# Tuning a helical minibinder against a VOC domain-containing protein

The target is a VOC domain-containing protein with this sequence: MVDATKAFSGFSVRDVSEAKAFYQDVLGVEVSEDHGMLTLHLGDGHGVLVYPKGPAHEPASFTVLNFPVPSVDDAVDELAAKGVSFLHYEGMTDEKGVNRRGGPLIAWFTDPSGNVLSVLEL

The starting design is a 65-residue minibinder: SNMTFKEKHMLAMDIVLKLAEEVAEKVKDPKLKKLGLAILNDIAEPLAAMGYQYMQEEKEKEENQ

Computed backbone of the complex, before any changes:
Amino acid sequence: MVDATKAFSGFSVRDVSEAKAFYQDVLGVEVSEDHGMLTLHLGDGHGVLVYPKGPAHEPASFTVLNFPVPSVDDAVDELAAKGVSFLHYEGMTDEKGVNRRGGPLIAWFTDPSGNVLSVLEL
Amino acid sequence: SNMTFKEKHMLAMDIVLKLAEEVAEKVKDPKLKKLGLAILNDIAEPLAAMGYQYMQEEKEKEENQ
């Protein structure tokens, strides 16, 4: 039986300094750095480990973090103004990358290492 | 050696990262480059997990003081 109370999640990036600037300064996530790795503090004591792989990093094909926001349209506009690259899926997302076809509004974007993230309305 | 675990872990991570840079830059055969980077990719995660485990152990010691 696994001990869920000590479980942690994580994902790799190409470069820790680059990732820190993105998650902390662009996304506004509270970040600490130790052992050459980051911890993203998601509130309520939960954290996500972010560790470097350099050129060996291969971006995940799935969403690694989902960020609920009050307004996806506002979040996309703000993040795009900061240079964030939003993903566009033919037949699904609109011209700025927002999916409005059933369910909650959602938009996907990448961090500098190509990992996929989302903002969504719950 | 006189190195702490943290120092040894950070050195090991640095070595893996430097090897990845060298493979990416110096190995010209695309298949061999891909294989080399895949091997380094597989090493990086357990190395990070070891660092994480030590960080948690340090936090537990600080909380008990």

All structures and binding outcomes here are predictions from modeled target–binder complexes, not measurements. Target residues are labeled as such, and all others belong to the binder.

The site combines strand residues, including target D34, M37, L49, Y51 and P52, with loops carrying target F8, H35, G36 and K53 through A56. Two binder helices lie across it. At one end, F5, K6, H9, M10, Y54 and M55 surround target H35. At the other, L17, N41 and A44 meet target K53, while A20, E21, A24 and L37 rest against target P55. Each mutant is built on the running best, initially the starting design, and compared with it.

## Around target H35 and the neighboring strands

The first mutant combines A20L, G51L and Y52P, and is expected to be a weaker binder. Originally, A20 touches target P55, G51 grazes target H35 and M37, and Y52 lies against target F8 and L49. The mutant has no reliable modeled placement. Proline removes an aromatic ring and probably distorts the second helix, though either leucine could also contribute.

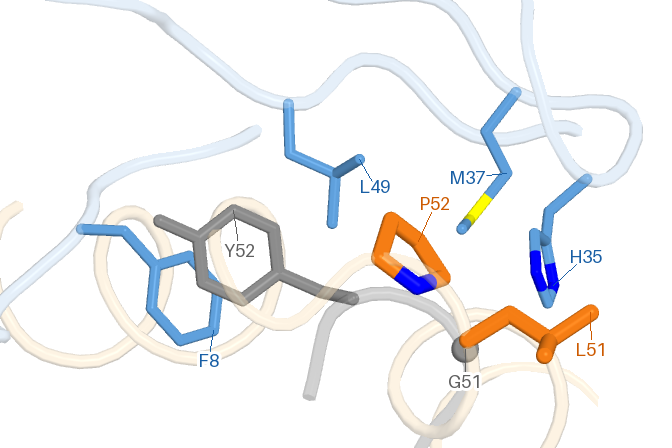
Y52P and G51L are overlaid on the earlier pose near target F8, H35, M37 and L49, with old side chains gray, new ones orange and target residues blue. Each close-up shows one of several predicted models, with close polar atoms joined by dashes; a bond that most other predictions lack is treated as absent in the text.

Together, F5Q, Y54S and M55Y are computed to be neutral. Q5 gives up the phenylalanine's contact with target H35, but S54 adds a hydrogen bond to that ring, and Y55 reaches target D34 as well as H35. Farther away, N41 loses its backbone hydrogen bond to target K53. Gains and losses may cancel.

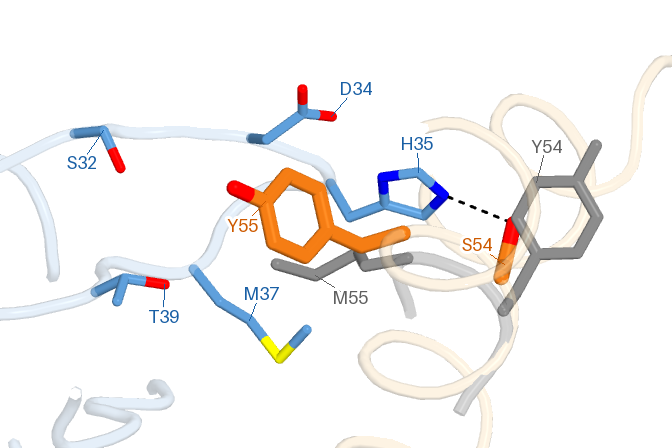
M55Y and Y54S are shown with target D34, H35 and M37.

The mutant carrying K6T, G51L and Y52L is expected to bind more weakly. Its position on the target is uncertain. Threonine cannot reproduce the salt bridge from K6 to target D34, and leucine offers target F8 and L49 less surface than Y52 does. G51L again adds bulk beside target H35, so several causes are plausible.

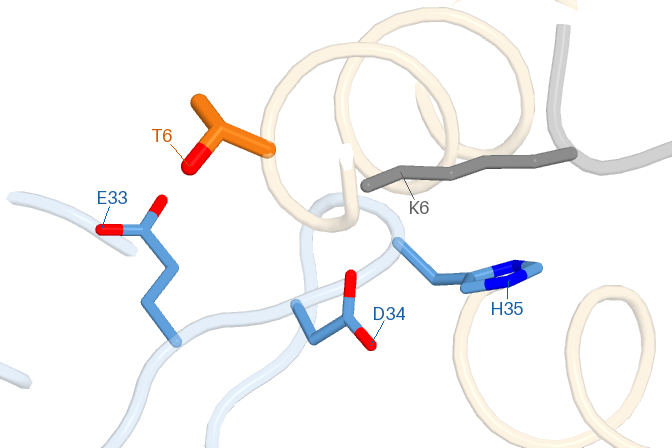
K6T is superimposed on the earlier pose beside target E33, D34 and H35.

Pairing E45I with Y54R is computed to be unfavorable. In the running best, E45 leans on target Y51 and Y54 on target H35, whereas the mutant finds no dependable arrangement. Both mutations make the binder more positive, which may suit a site containing target K53 poorly.

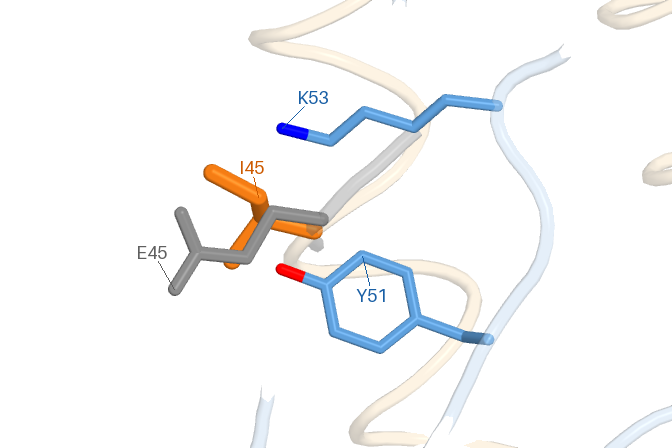
E45I appears beside target Y51 and K53.

## Along target Y51 to A56

With L17R, A48F and Y52E, a weaker binder is expected. The original residues cover target P52 and K53, target Y51, and target F8 and L49, respectively. The new contacts cannot be assigned with confidence. Two packing residues become charged, with arginine potentially repelling target K53, and phenylalanine may overfill the space that alanine occupies.

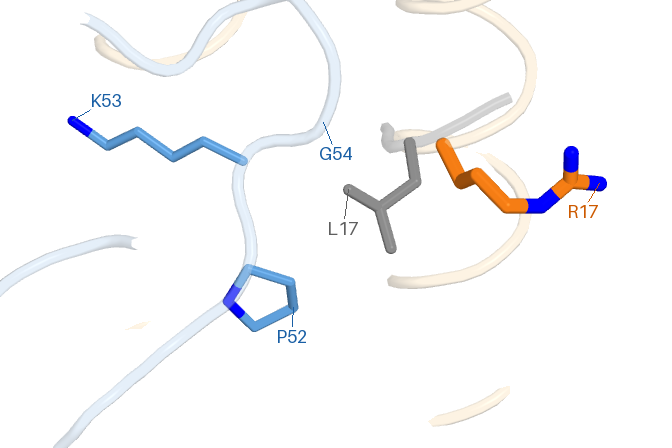
L17R is laid over the earlier pose next to target P52, K53 and G54.

The combination of M13L, A20L and L37F is computed to be unfavorable. Beforehand, M13 spans target G36, M37 and P52, while A20 and L37 share target P55. Afterward, the model cannot place the binder reliably. All three replacements remain hydrophobic, which suggests a problem of shape or size.

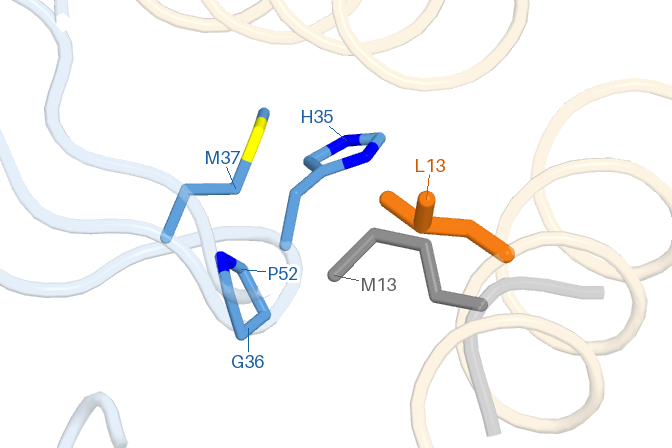
M13L is mapped onto the earlier pose among target G36, M37 and P52.

## The second helix at target H35

Y54R alone leaves predicted binding about the same. Tyrosine rests against target H35 and arginine only skims it, so this packing appears dispensable. The result also points to E45I, alone or in combination, as the likely liability in the earlier pair.

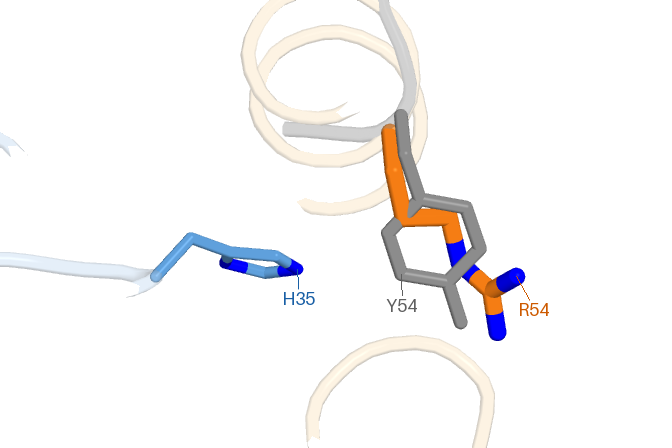
Y54R is drawn with target H35.

One residue along, M55T is computed to be unfavorable. Methionine lies against target H35, but the threonine mutant has no well-defined docking position. A short, beta-branched side chain probably lacks the necessary reach and is less suited to a helix. That fits the earlier tolerance of the larger tyrosine in a combined mutant.

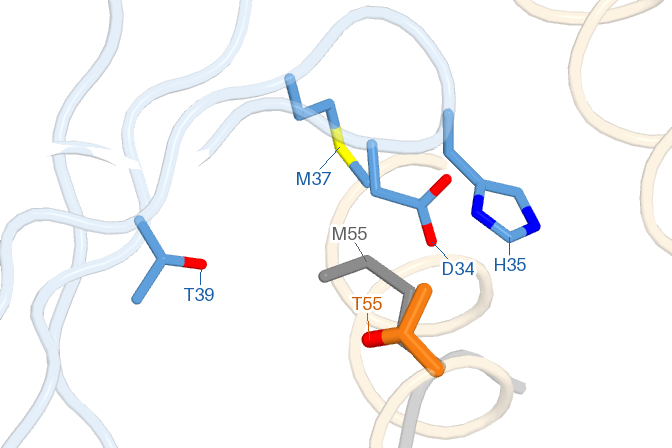
M55T is seen near target D34, H35, M37 and T39.

## Polar contacts at target K53, Y51 and D34

Introducing N41D and A44L is computed to make little difference. N41 hydrogen-bonds to target K53 and the backbone of target A56, and D41 trades these bonds for a salt bridge to that lysine. L44 touches target K53 as alanine did. M13 loses contact with target M37, and E45 with target Y51, perhaps offsetting the new charge pair.

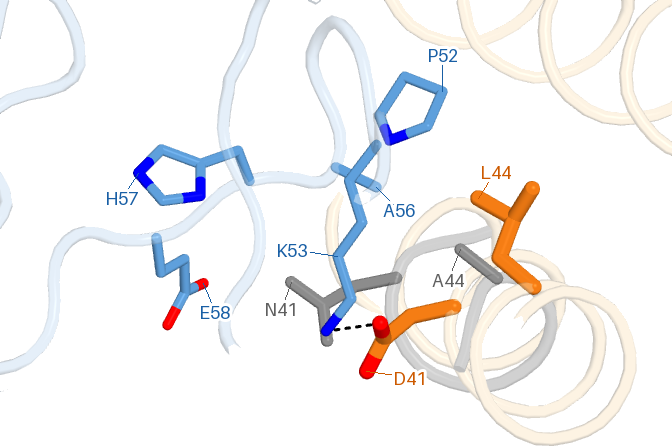
N41D and A44L are displayed with target P52, K53 and A56.

E45F with G51I gives a mutant expected to be a weaker binder. No trustworthy placement shows what becomes of the contact between position 45 and target Y51. This is another hydrophobic replacement of E45 and another bulky replacement of G51, near target H35 and M37. Either could be responsible.

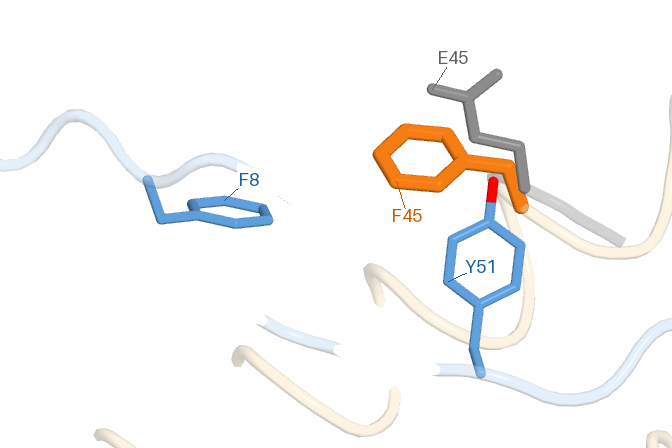
E45F is pictured with target F8 and Y51.

On the first helix, the single mutation K6N is computed to be unfavorable. Lysine forms a salt bridge with target D34 and lies along target H35, and without it the modeled complex is uncertain. Asparagine, like the threonine tried earlier, is shorter and uncharged, suggesting that this position needs reach and positive charge.

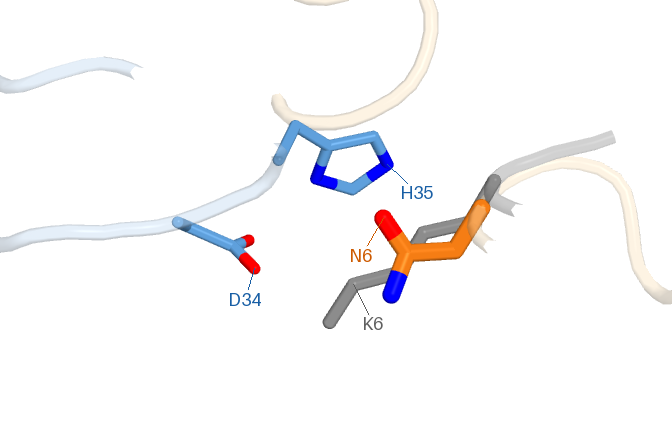
K6N is shown alongside target D34 and H35.

Combining H9Q, L37R and N41Y is expected to weaken binding. H9 originally hydrogen-bonds to target H35, L37 covers target P55 and A56, and N41 bonds to target K53 and A56. The mutant cannot be positioned with confidence. Arginine brings charge to a nonpolar contact and tyrosine may crowd the loop, but the individual effects are unresolved.

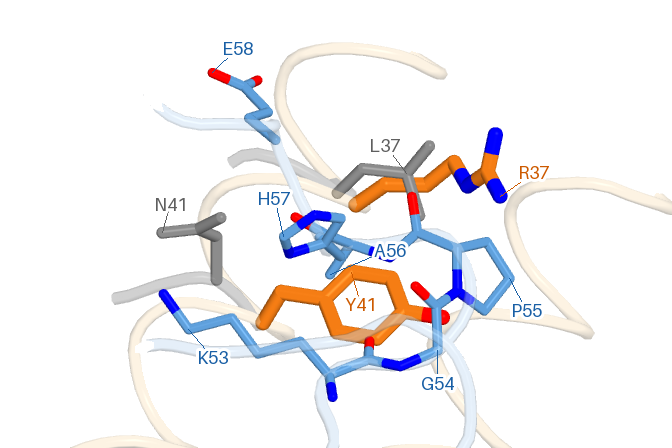
N41Y and L37R are placed on the earlier pose beside target K53 through E58.

N41S is computed to be strongly favorable, and this mutant becomes the running best. Serine keeps a hydrogen bond and close contact with target K53. It gives up asparagine's backbone-mediated bonds with target K53 and A56, and A20 loses touch with target P55. These contacts do not explain so large a gain. A smaller polar residue may simply fit this loop more comfortably than asparagine, aspartate or tyrosine.

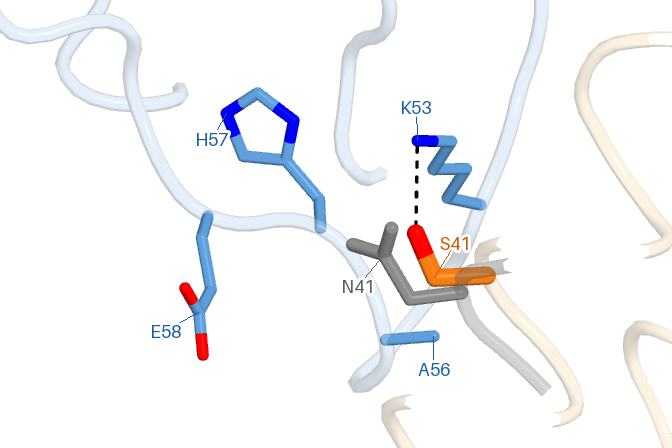
N41S appears with target K53, A56, H57 and E58.

## The rims around target H35 and K53

Added to the S41 design, F5L is expected to bind about equally well and is not carried forward. Leucine makes no lasting contact where phenylalanine touched target H35, and H9 loses its hydrogen bond to target H35 and its contact with target M37. Meanwhile, E45 gains a hydrogen bond to target Y51 and a salt bridge to target K53. As with F5Q, the ring seems optional.

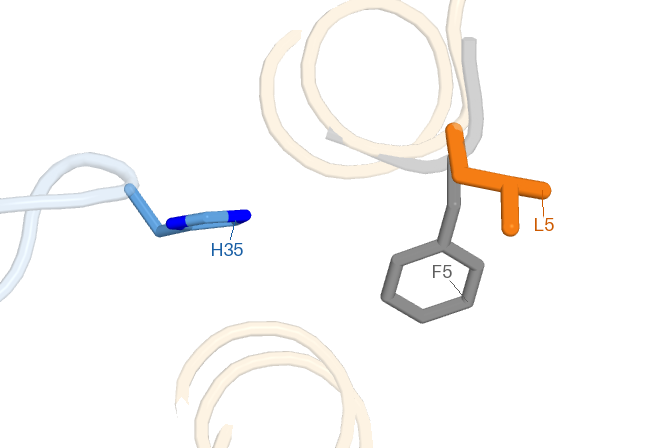
F5L is drawn next to target H35.

A44L and Y54N together yield what is expected to be a stronger binder, and both join N41S in the running best. L44 keeps alanine's contact with target K53, while N54 replaces packing against target H35 with a hydrogen bond. E45 gains a salt bridge to target K53, and A20 returns to target P55. F5 and M13 lose contact with target H35 and M37, respectively, and H9 loses its hydrogen bond. Leucine may cover the lysine's aliphatic stem better, but it brought no net gain alongside N41D, and neither mutation can be credited alone.

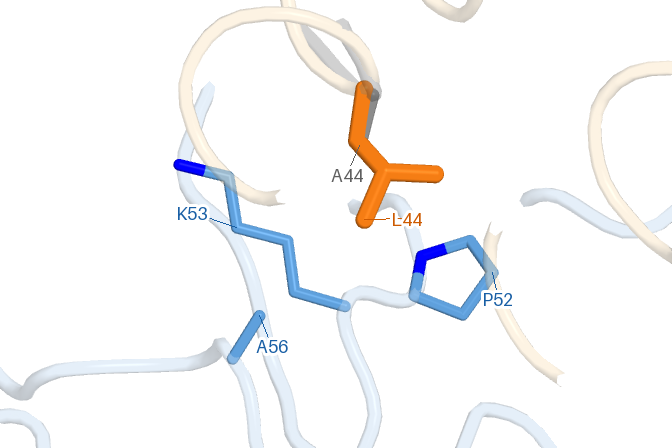
A44L is shown beside target P52, K53 and A56.

The set H9F, E25K and E45D is computed to be favorable and is carried forward. F9 lies against target H35 and M37, as histidine did, and position 25 has no persistent target contact before or after. D45 retains the salt bridge to target K53 and exchanges packing against target Y51 for a hydrogen bond. S41 adds a backbone hydrogen bond to target K53, M10 reaches target G36, and M55 loses a contact with target D34. The shorter acid may position its charge better, and phenylalanine may suit a site where histidine no longer hydrogen-bonds, though their contributions are not separated.

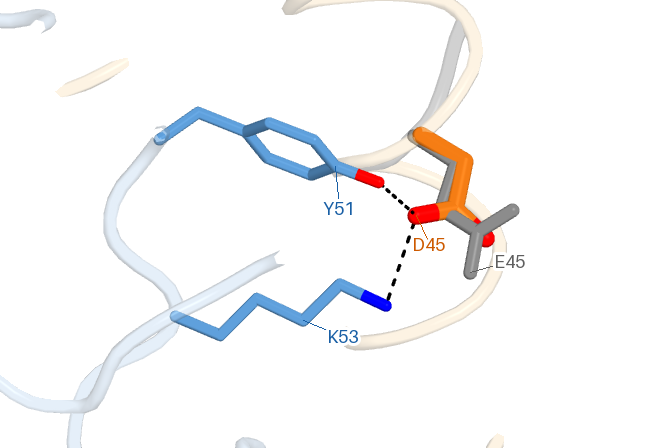
E45D is pictured with target Y51 and K53.

## The whole interface

The best design overall carries H9F, E25K, N41S, A44L, E45D and Y54N. Its interface is modeled with confidence, and it is expected to be a much stronger binder than the start.

Its sequence is: SNMTFKEKFMLAMDIVLKLAEEVAKKVKDPKLKKLGLAILSDILDPLAAMGYQNMQEEKEKEENQ

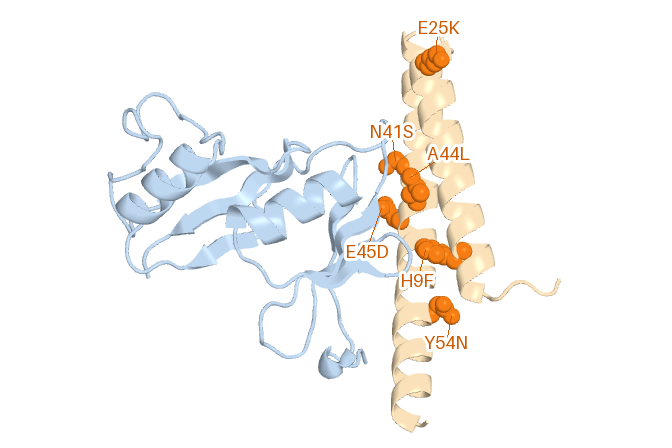
The final complex shows the target in pale blue and the binder in pale orange, with side chains that differ from the start as orange spheres.

The predictions favor a binder that engages both ends of the site. Near target K53, the clearest preference is for a small polar serine at position 41. Combined mutants also support an acid at 45, paired with target K53 and Y51, and accommodate leucine at 44. Near target D34 and H35, the models favor a long, positive side chain at 6 and a sizable packing residue at 55. Phenylalanine at 9 and a hydrogen-bonding residue at 54 fit well, though position 54, like 5, tolerates variety.

The predictions argue against shortening K6 or M55. More tentatively, because these mutations came in groups, they disfavor bulk at A20, A48 or G51, hydrophobic residues at 45, charge at L17 or L37, and loss of the Y52 ring that covers target F8 and L49.